Scientist: The target is a T9SS type A sorting domain-containing protein from Nonlabens, possibly just one domain of it.

Target sequence: MTTASTGEATDSSIRLYPNPAHKFIKITANNPIKSVSITEMHGRMISQTQFTGISNEQRVELAQLVSGIYFVTVKSDVGEKVEKLIVH

The starting design, a 93-residue helical minibinder: QQTLEEAINDFVELYGEIRYADSDAPPSPESLRRRIERALDEDRRSGGYPISEYERKLEEVKRKARREPKSVYYEQIRMLEAFIRILRAAERQ

Predicted complex (target, then binder):
Amino acid sequence: MTTASTGEATDSSIRLYPNPAHKFIKITANNPIKSVSITEMHGRMISQTQFTGISNEQRVELAQLVSGIYFVTVKSDVGEKVEKLIVH
Amino acid sequence: QQTLEEAINDFVELYGEIRYADSDAPPSPESLRRRIERALDEDRRSGGYPISEYERKLEEVKRKARREPKSVYYEQIRMLEAFIRILRAAERQ
């Protein structure tokens, strides 16, 4: 773990699967996951979830999303990661 | 000056490039066009985000890309720029 996290540093341990996804994704990391936000293809945020527990694994439901491209920002205690998510 | 139809066509092409780079079964371009047109229409009718909000998000992603170049940031940048062009063309209508 680095000592210079600014919230913009990449947490490369963050993984998000499956991708493509249908009804849900799982997110894993080496550090507790603080939040997940989902942005539509054109930049509008459609959801943001804050997690109150201390868990390195979270599940995010996608049932309300139409198929398409989404950008998912995952924040952990040490940084963040943005992933392109394809929803069926 | 880019027309609204040209800006939408550019967005549809970009979306297909980003979405289907690795895919065997893309959805139709027409369904993509309808989704984009619906998003624009909802944004204009519902008092959605002003263009300045999209521009602020664009600058945020550009800052991240300058610090740490990643392909996902450039994909976000291209999508945001393309949608801002749609919004600007729509204002001129």
């Amino acid at each position: 773990m680095t000592t210079a996290s600014t919230g913009e540093a990449t947490d490369s341990s963050i993984r998000l699967y499956p991708n493509p996804a249908h009804k849900f994704i799982k997110i894993t990391a080496n550090n507790p996951i603080k939040s997940v936000s989902i942005t539509e293809m054109h930049g509008r945020m459609i959801s943001q979830t804050q997690f109150t527990g201390i868990s390195n694994e979270q599940r995010v439901e996608l049932a309300q999303l139409v198929s398409g491209i989404y950008f998912v920002t995952v924040k952990s205690d040490v940084g963040e990661k943005v992933e392109k998510l394809i929803v069926h | 000056q880019q027309t609204l139809e040209e800006a939408i066509n550019d967005f549809v092409e970009l979306y297909g490039e980003i979405r289907y780079a690795d895919s065997d079964a893309p959805p139709s371009p027409e369904s993509l066009r309808r989704r984009i047109e619906r998003a624009l229409d909802e944004d204009r009718r519902s008092g959605g985000y002003p263009i300045s909000e999209y521009e602020r998000k664009l600058e945020e992603v550009k800052r991240k890309a300058r610090r740490e170049p990643k392909s996902v940031y450039y994909e976000q940048i291209r999508m945001l720029e393309a949608f801002i062009r749609i919004l600007r063309a729509a204002e001129r209508q």

Where does it sit?

Colleague: Across the target's strand residues Ile69, Phe71, Val82 and Lys84, and its loop from Met41 to Arg44. All the structures and binding effects we discuss are computed, not measured.

Scientist: Take Y15W/E75M. Binder Tyr15 touches target Met41 and Ile69 and hydrogen-bonds to the latter's backbone, while Glu75 meets target Phe71 and forms a salt bridge with Lys84. How does this mutant bind compared with the parent sequence, our best design so far?

Colleague: It is predicted to bind far more weakly, with no reliable placement. Tryptophan lacks tyrosine's hydroxyl and methionine has no charge, so either may remove a polar anchor.

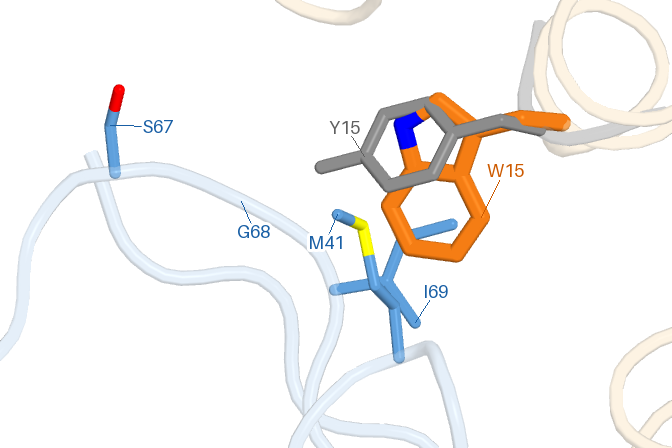
Y15W overlaid on the parent's pose, with the old side chain gray, the new one orange, and target residues including Met41 and Ile69 blue. Only one of the repeated predictions is pictured each time, with dashes for its possible hydrogen bonds; the description keeps to bonds found in a majority of the models.

Scientist: Binder Arg35 hydrogen-bonds to the target's Ser67 backbone, and Lys64 pairs with target Glu80. Does R35Y/K64E compromise recognition?

Colleague: Yes, predicted recognition suffers. Tyr35 reaches target Met41 and hydrogen-bonds to His42, but Glu64 puts a negative charge beside target Glu80. Repulsion and the lost backbone bond may outweigh the gains.

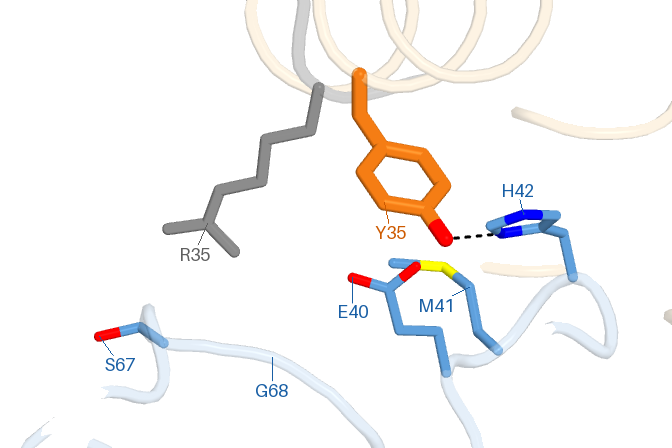
R35Y beside target Met41, His42 and Ser67.

Scientist: Binder Phe11 rests against target Met41 and His42, and Met79 against target Met41 and Phe71. Is F11W/M79I predicted to be the better binder?

Colleague: No, much worse, and no convincing complex emerges. The larger ring or the branched isoleucine may fit poorly around target Met41.

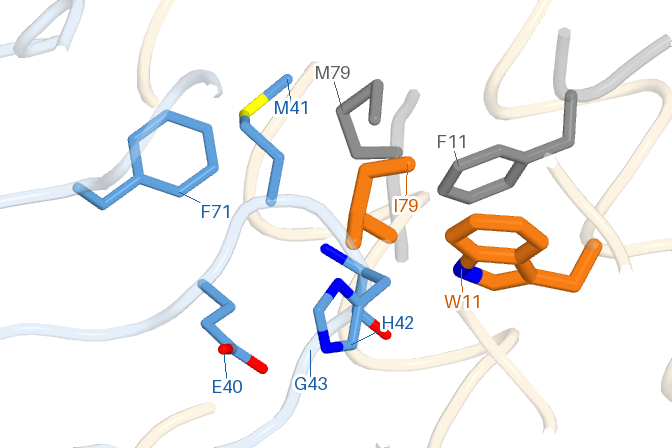
F11W and M79I around target Met41, His42 and Phe71.

Scientist: Binder Arg19 touches target Ile69. Could R19M boost affinity?

Colleague: No, it likely reduces binding in the model. Methionine covers target Gly68, Ile69 and Ile86, and binder Asp22 gains a salt bridge to target Lys84, so the contacts don't explain the decline.

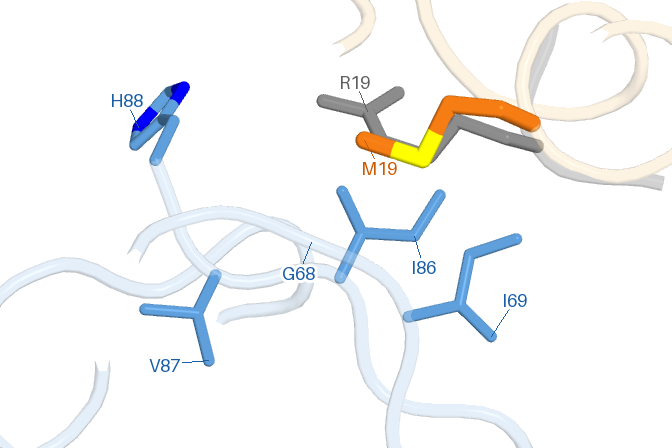
R19M near target Gly68, Ile69 and Ile86.

Scientist: Binder Tyr54 lies against target His42 and Gly43. Would you expect Y54F to help engagement?

Colleague: No, it is expected to hinder it. Phe54 keeps only the His42 contact, and binder Tyr15 and Ile18 lose their hydrogen bonds to the target. A polar tip at 54 may help seat the binder.

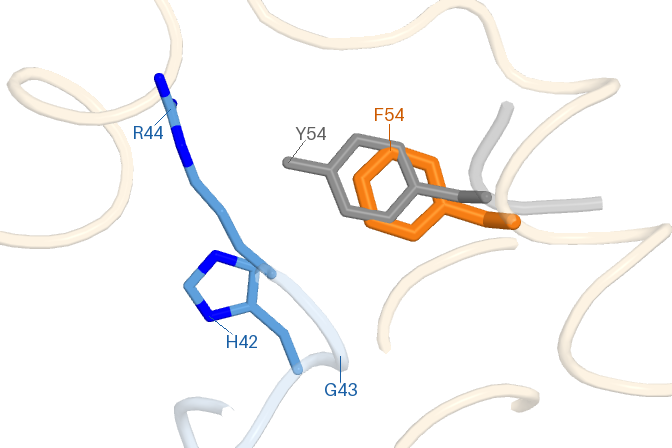
Y54F beside target His42 and Gly43.

Scientist: Binder Gln76 leans on target Phe71. Describe how Q76A binds relative to the parent sequence.

Colleague: Far more weakly, by prediction, and without a dependable binding position. As this is a lone substitution, it suggests that covering the target's ring takes more reach than alanine's methyl group offers.

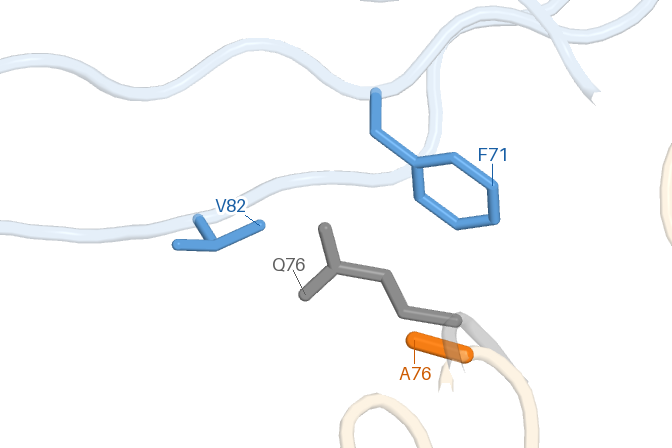
Q76A overlaid on the parent's pose, near target Phe71 and Val82.

Scientist: Binder Ile18 contacts target Ile69 and Lys84, and Tyr73 contacts target Val82. Does I18Y/Y73L compromise recognition?

Colleague: Yes, computed recognition declines. Leu73 still meets Val82. Tyr18 keeps a hydrogen bond from its backbone to target Lys84 but loses isoleucine's packing, which may be the cost.

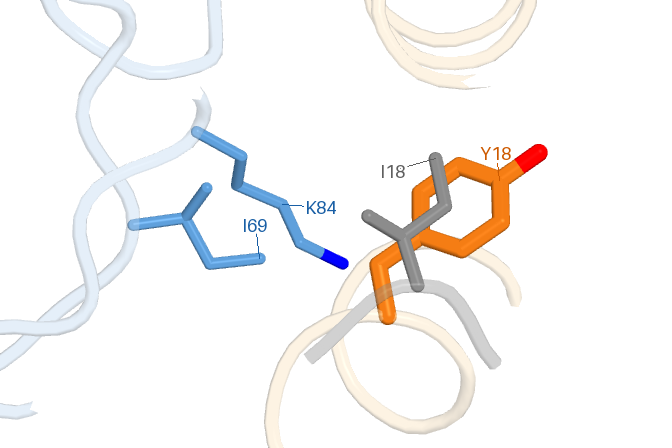
I18Y beside target Ile69 and Lys84.

Scientist: K64A/V72M changes the lysine paired with target Glu80 and the valine nestled among target Phe71, Val82 and Glu83. Is this mutant predicted to bind better?

Colleague: No, far worse, with its placement uncertain. Alanine cannot make the salt bridge, and methionine may be too long for valine's niche.

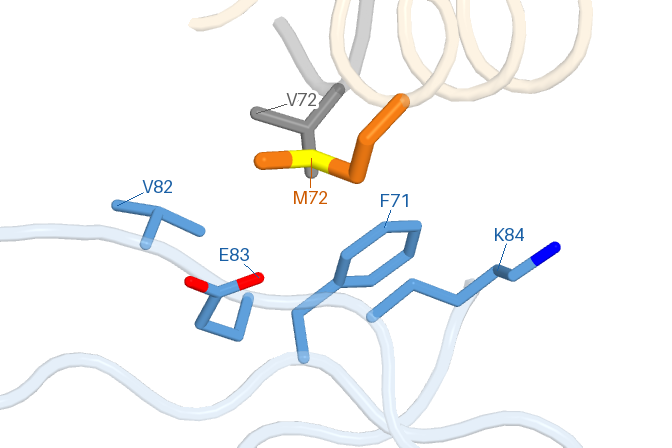
V72M among target Phe71, Val82 and Glu83.

Scientist: V72L/F83S changes that same valine, plus binder Phe83, which touches target His42. Could it boost affinity?

Colleague: No, predicted binding falls sharply. Leu72 adds a contact with target Lys84 and Ser83 still touches His42, but binder Glu75 loses its packing against target Phe71 and Lys84. Leucine may crowd it, while serine offers less surface.

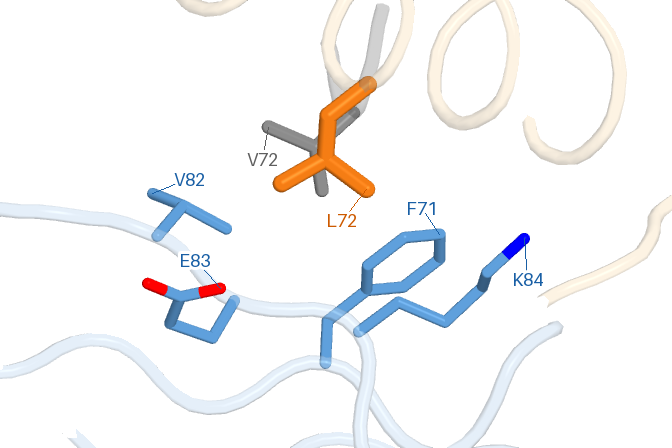
V72L among target Phe71, Val82 and Lys84.

Scientist: Back to binder Tyr54, on target His42 and Gly43. Would you expect Y54W to help?

Colleague: No, it is predicted to hinder engagement greatly. Tryptophan extends to target Arg44, while binder Phe11 loses target His42. The bulk may disturb the fit around this loop, though the contacts hardly explain so large a drop.

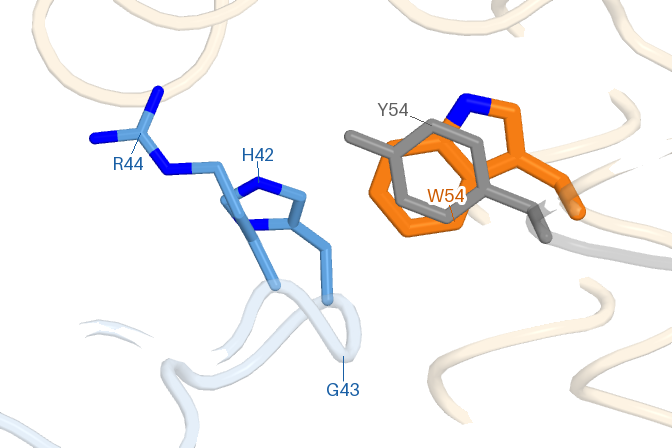
Y54W beside target His42, Gly43 and Arg44.

Scientist: Binder Arg35 bonds to the target's Ser67 backbone, and Tyr73 covers target Val82. How does R35F/Y73S compare with the parent sequence?

Colleague: Modelled binding is much weaker, with no trustworthy arrangement. Phenylalanine's side chain cannot donate that hydrogen bond and serine covers little, so either could be responsible.

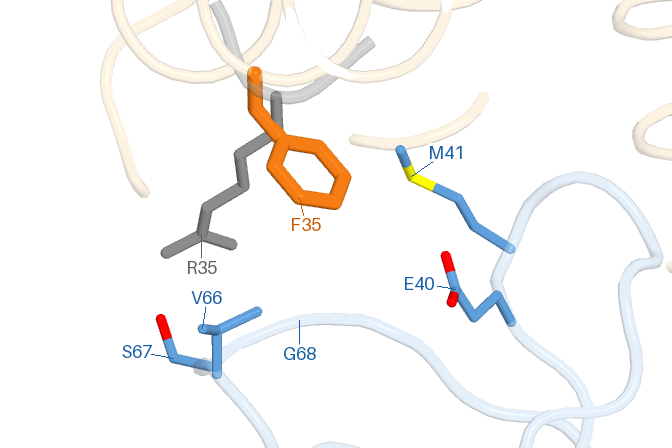
R35F overlaid on the parent's pose, near target Met41, Val66 and Ser67.

Scientist: Binder Ala39 touches target His42. Does A39I compromise recognition?

Colleague: No, predicted recognition improves. Ile39 reaches target Met41, and binder Arg19 and Asp43 gain hydrogen bonds to target Ser67 and His42, although binder Tyr15 and Ile18 lose theirs. The larger hydrophobic group probably fills spare room beside the loop. A39I joins the parent sequence.

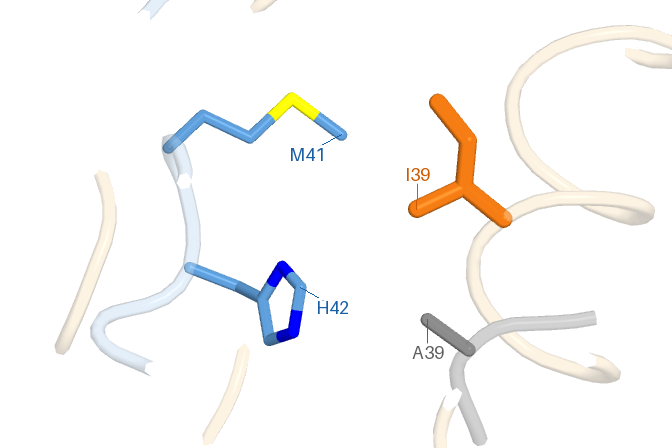
A39I beside target Met41 and His42.

Scientist: In that parent, binder Ile36 touches target Met41, and Tyr54 still meets target His42 and Gly43. Is I36T/Y54E predicted to be better?

Colleague: No, far worse. Thr36 has no lasting contact and Glu54 only grazes the loop, so lost packing at either position is a plausible cause.

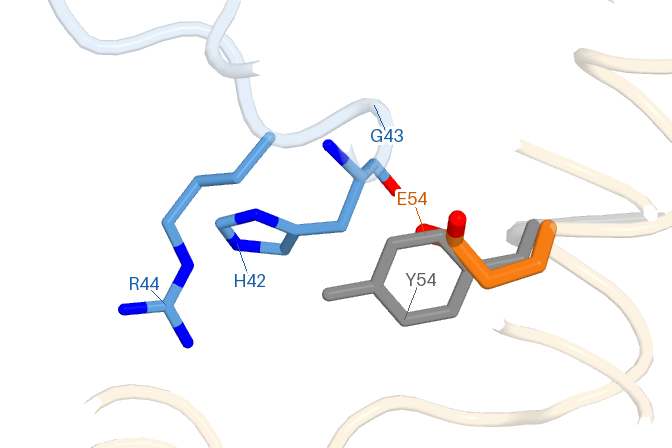
Y54E near target His42, Gly43 and Arg44.

Scientist: Binder Glu68 hydrogen-bonds to target Thr10, while Leu80 just brushes target His42 and Gly43. Could E68D/L80A boost affinity?

Colleague: No, computed binding drops steeply, and the binder has no clear seat. Aspartate may fall short of Thr10, or alanine may leave a cavity between the binder's helices.

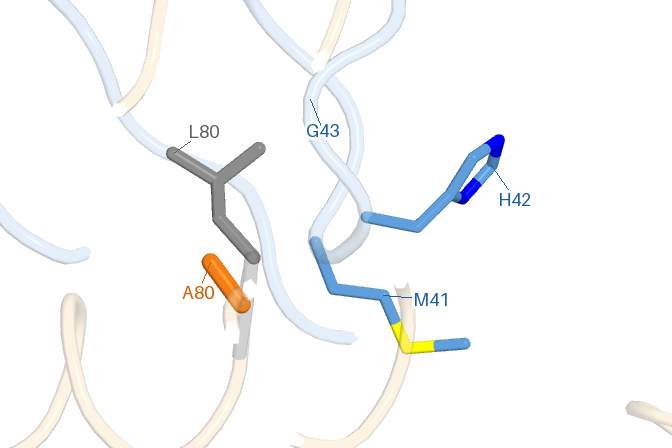
L80A overlaid on the parent's pose, near target His42 and Gly43.

Scientist: Binder Tyr15 touches target Met41 and Ile69. Binder Arg19 bonds to target Ser67 and lies along Gly68, Ile69 and Ile86. Would you expect Y15F/R19E to help?

Colleague: No, it is expected to hinder engagement badly. Phe15 keeps its partners, but Glu19 retains only Ile69, the binder shifts, and its Ile18 and Ile36 lose packing. A carboxylate may suit this largely nonpolar patch poorly, though neither substitution is tried alone.

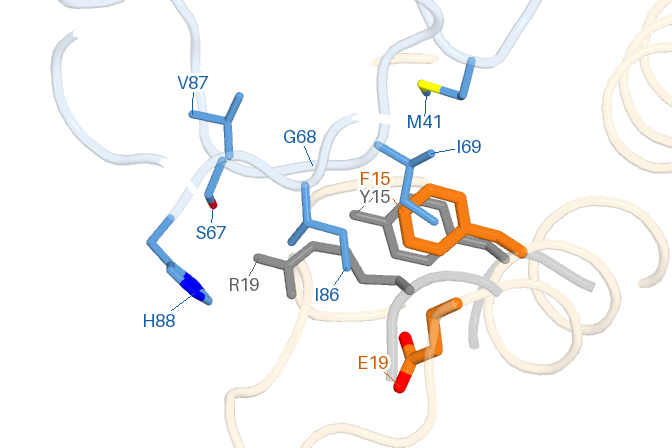
Y15F and R19E near target Met41, Ser67, Ile69 and Ile86.

Scientist: Y15L/K70R changes that tyrosine again, along with binder Lys70, which hydrogen-bonds to target Thr10. Describe how it binds.

Colleague: Far more weakly than the parent sequence, in the prediction. Leu15 keeps target Met41 but loses Ile69, as does binder Ile18, and Arg70 bonds to the target's Val82 backbone instead. Leucine may be too short to span Met41 and Ile69.

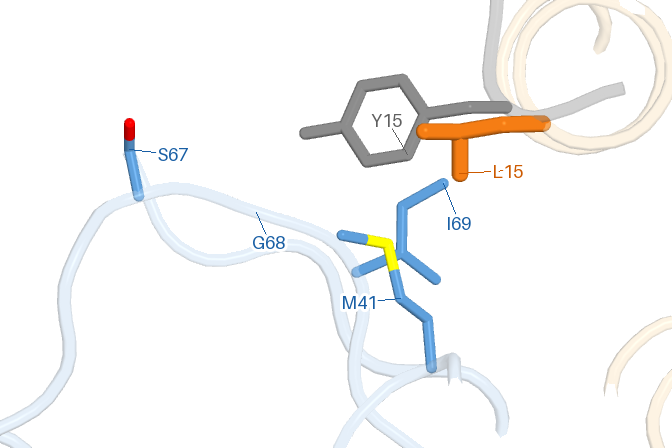
Y15L near target Met41 and Ile69.

Scientist: Binder Pro26 sits in a loop with no consistent target contact, and Tyr54 rests on target His42 and Gly43. Does P26L/Y54K compromise recognition?

Colleague: No, modelled recognition improves. Lys54 hydrogen-bonds to the target's His42 backbone, and binder Arg63 gains a salt bridge to target Glu8, though binder Asp43 loses its bonds to the loop. A slender, flexible donor may suit position 54. Leu26 makes no lasting contact but could act indirectly. Both substitutions carry forward.

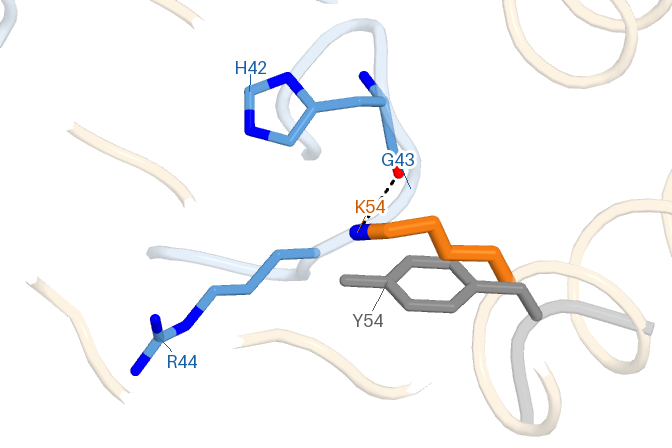
Y54K beside target His42, Gly43 and Arg44.

Scientist: Binder Arg19 now bonds to target Ser67 and touches Ile69 and Ile86, while Lys70 bonds to target Thr10. Is R19L/K70L predicted to be the better binder?

Colleague: Yes, predicted better, so both enter the parent sequence. Leu19 keeps the two isoleucines, and Leu70 only skims Thr10. Binder Tyr15 and Ile18 regain their hydrogen bonds, and binder Ala25 meets target His88. Leucine may let the first helix settle, but methionine at 19 fares poorly in an earlier parent, so hydrophobicity alone is no explanation, and K70L may contribute.

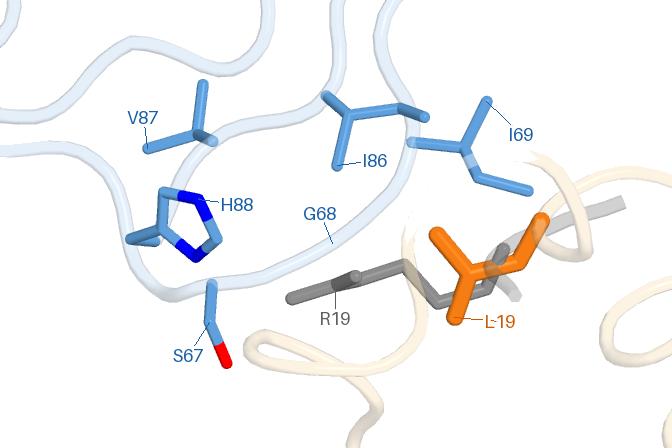
R19L near target Ser67, Ile69 and Ile86.

Scientist: Binder Arg63 has that salt bridge with target Glu8. Could R63S boost affinity?

Colleague: No, predicted binding stays about level. Serine loses the contact, suggesting this bridge adds little, as is common for charge pairs exposed to water. The parent sequence keeps arginine.

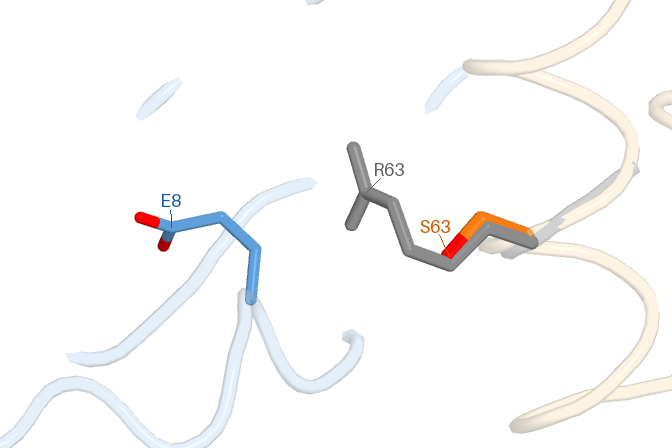
R63S near target Glu8.

Scientist: Which design comes out best overall?

Colleague: The one carrying R19L/P26L/A39I/Y54K/K70L. It is predicted to bind far better than the start, with a confidently modelled interface.

Its sequence: QQTLEEAINDFVELYGEILYADSDALPSPESLRRRIERILDEDRRSGGYPISEKERKLEEVKRKARREPLSVYYEQIRMLEAFIRILRAAERQ

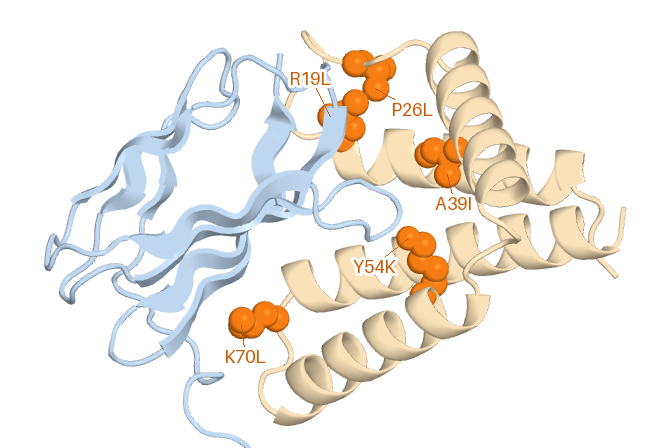
The final complex, with the target pale blue, the binder pale orange, and side chains that differ from the start as orange spheres.

Scientist: So what does this target want from a binder?

Colleague: The predictions favor closely fitted cover over its Met41, Ile69 and Phe71. Binder Phe11, Tyr15, Ile18 and Met79 supply hydrophobic surface, compact Val72 sits against the strands, and Gln76 has the length to reach target Phe71. They also favor isoleucine at 39, which ends up on target His42 along with binder Phe83. Leucine at 19 and lysine at 54 are favored too, though each arrives with a second substitution.

Around that core, binder Tyr15, Arg35 and Lys54 hydrogen-bond to the target's backbone, and binder Lys64 and Glu75 pair with target Glu80 and Lys84. The bridge from binder Arg63 appears dispensable.

Scientist: And what should a designer avoid?

Colleague: The clearest predicted penalties come from alanine at 76, methionine at 19, and phenylalanine or tryptophan at 54. With less certainty, the paired substitutions argue against enlarging binder positions 11, 18 or 72, replacing its Tyr15 or Arg35, and putting negative charge at 19, 54 or 64. Extra contacts alone are a poor guide, because a side chain can touch more of the target while predicted binding falls.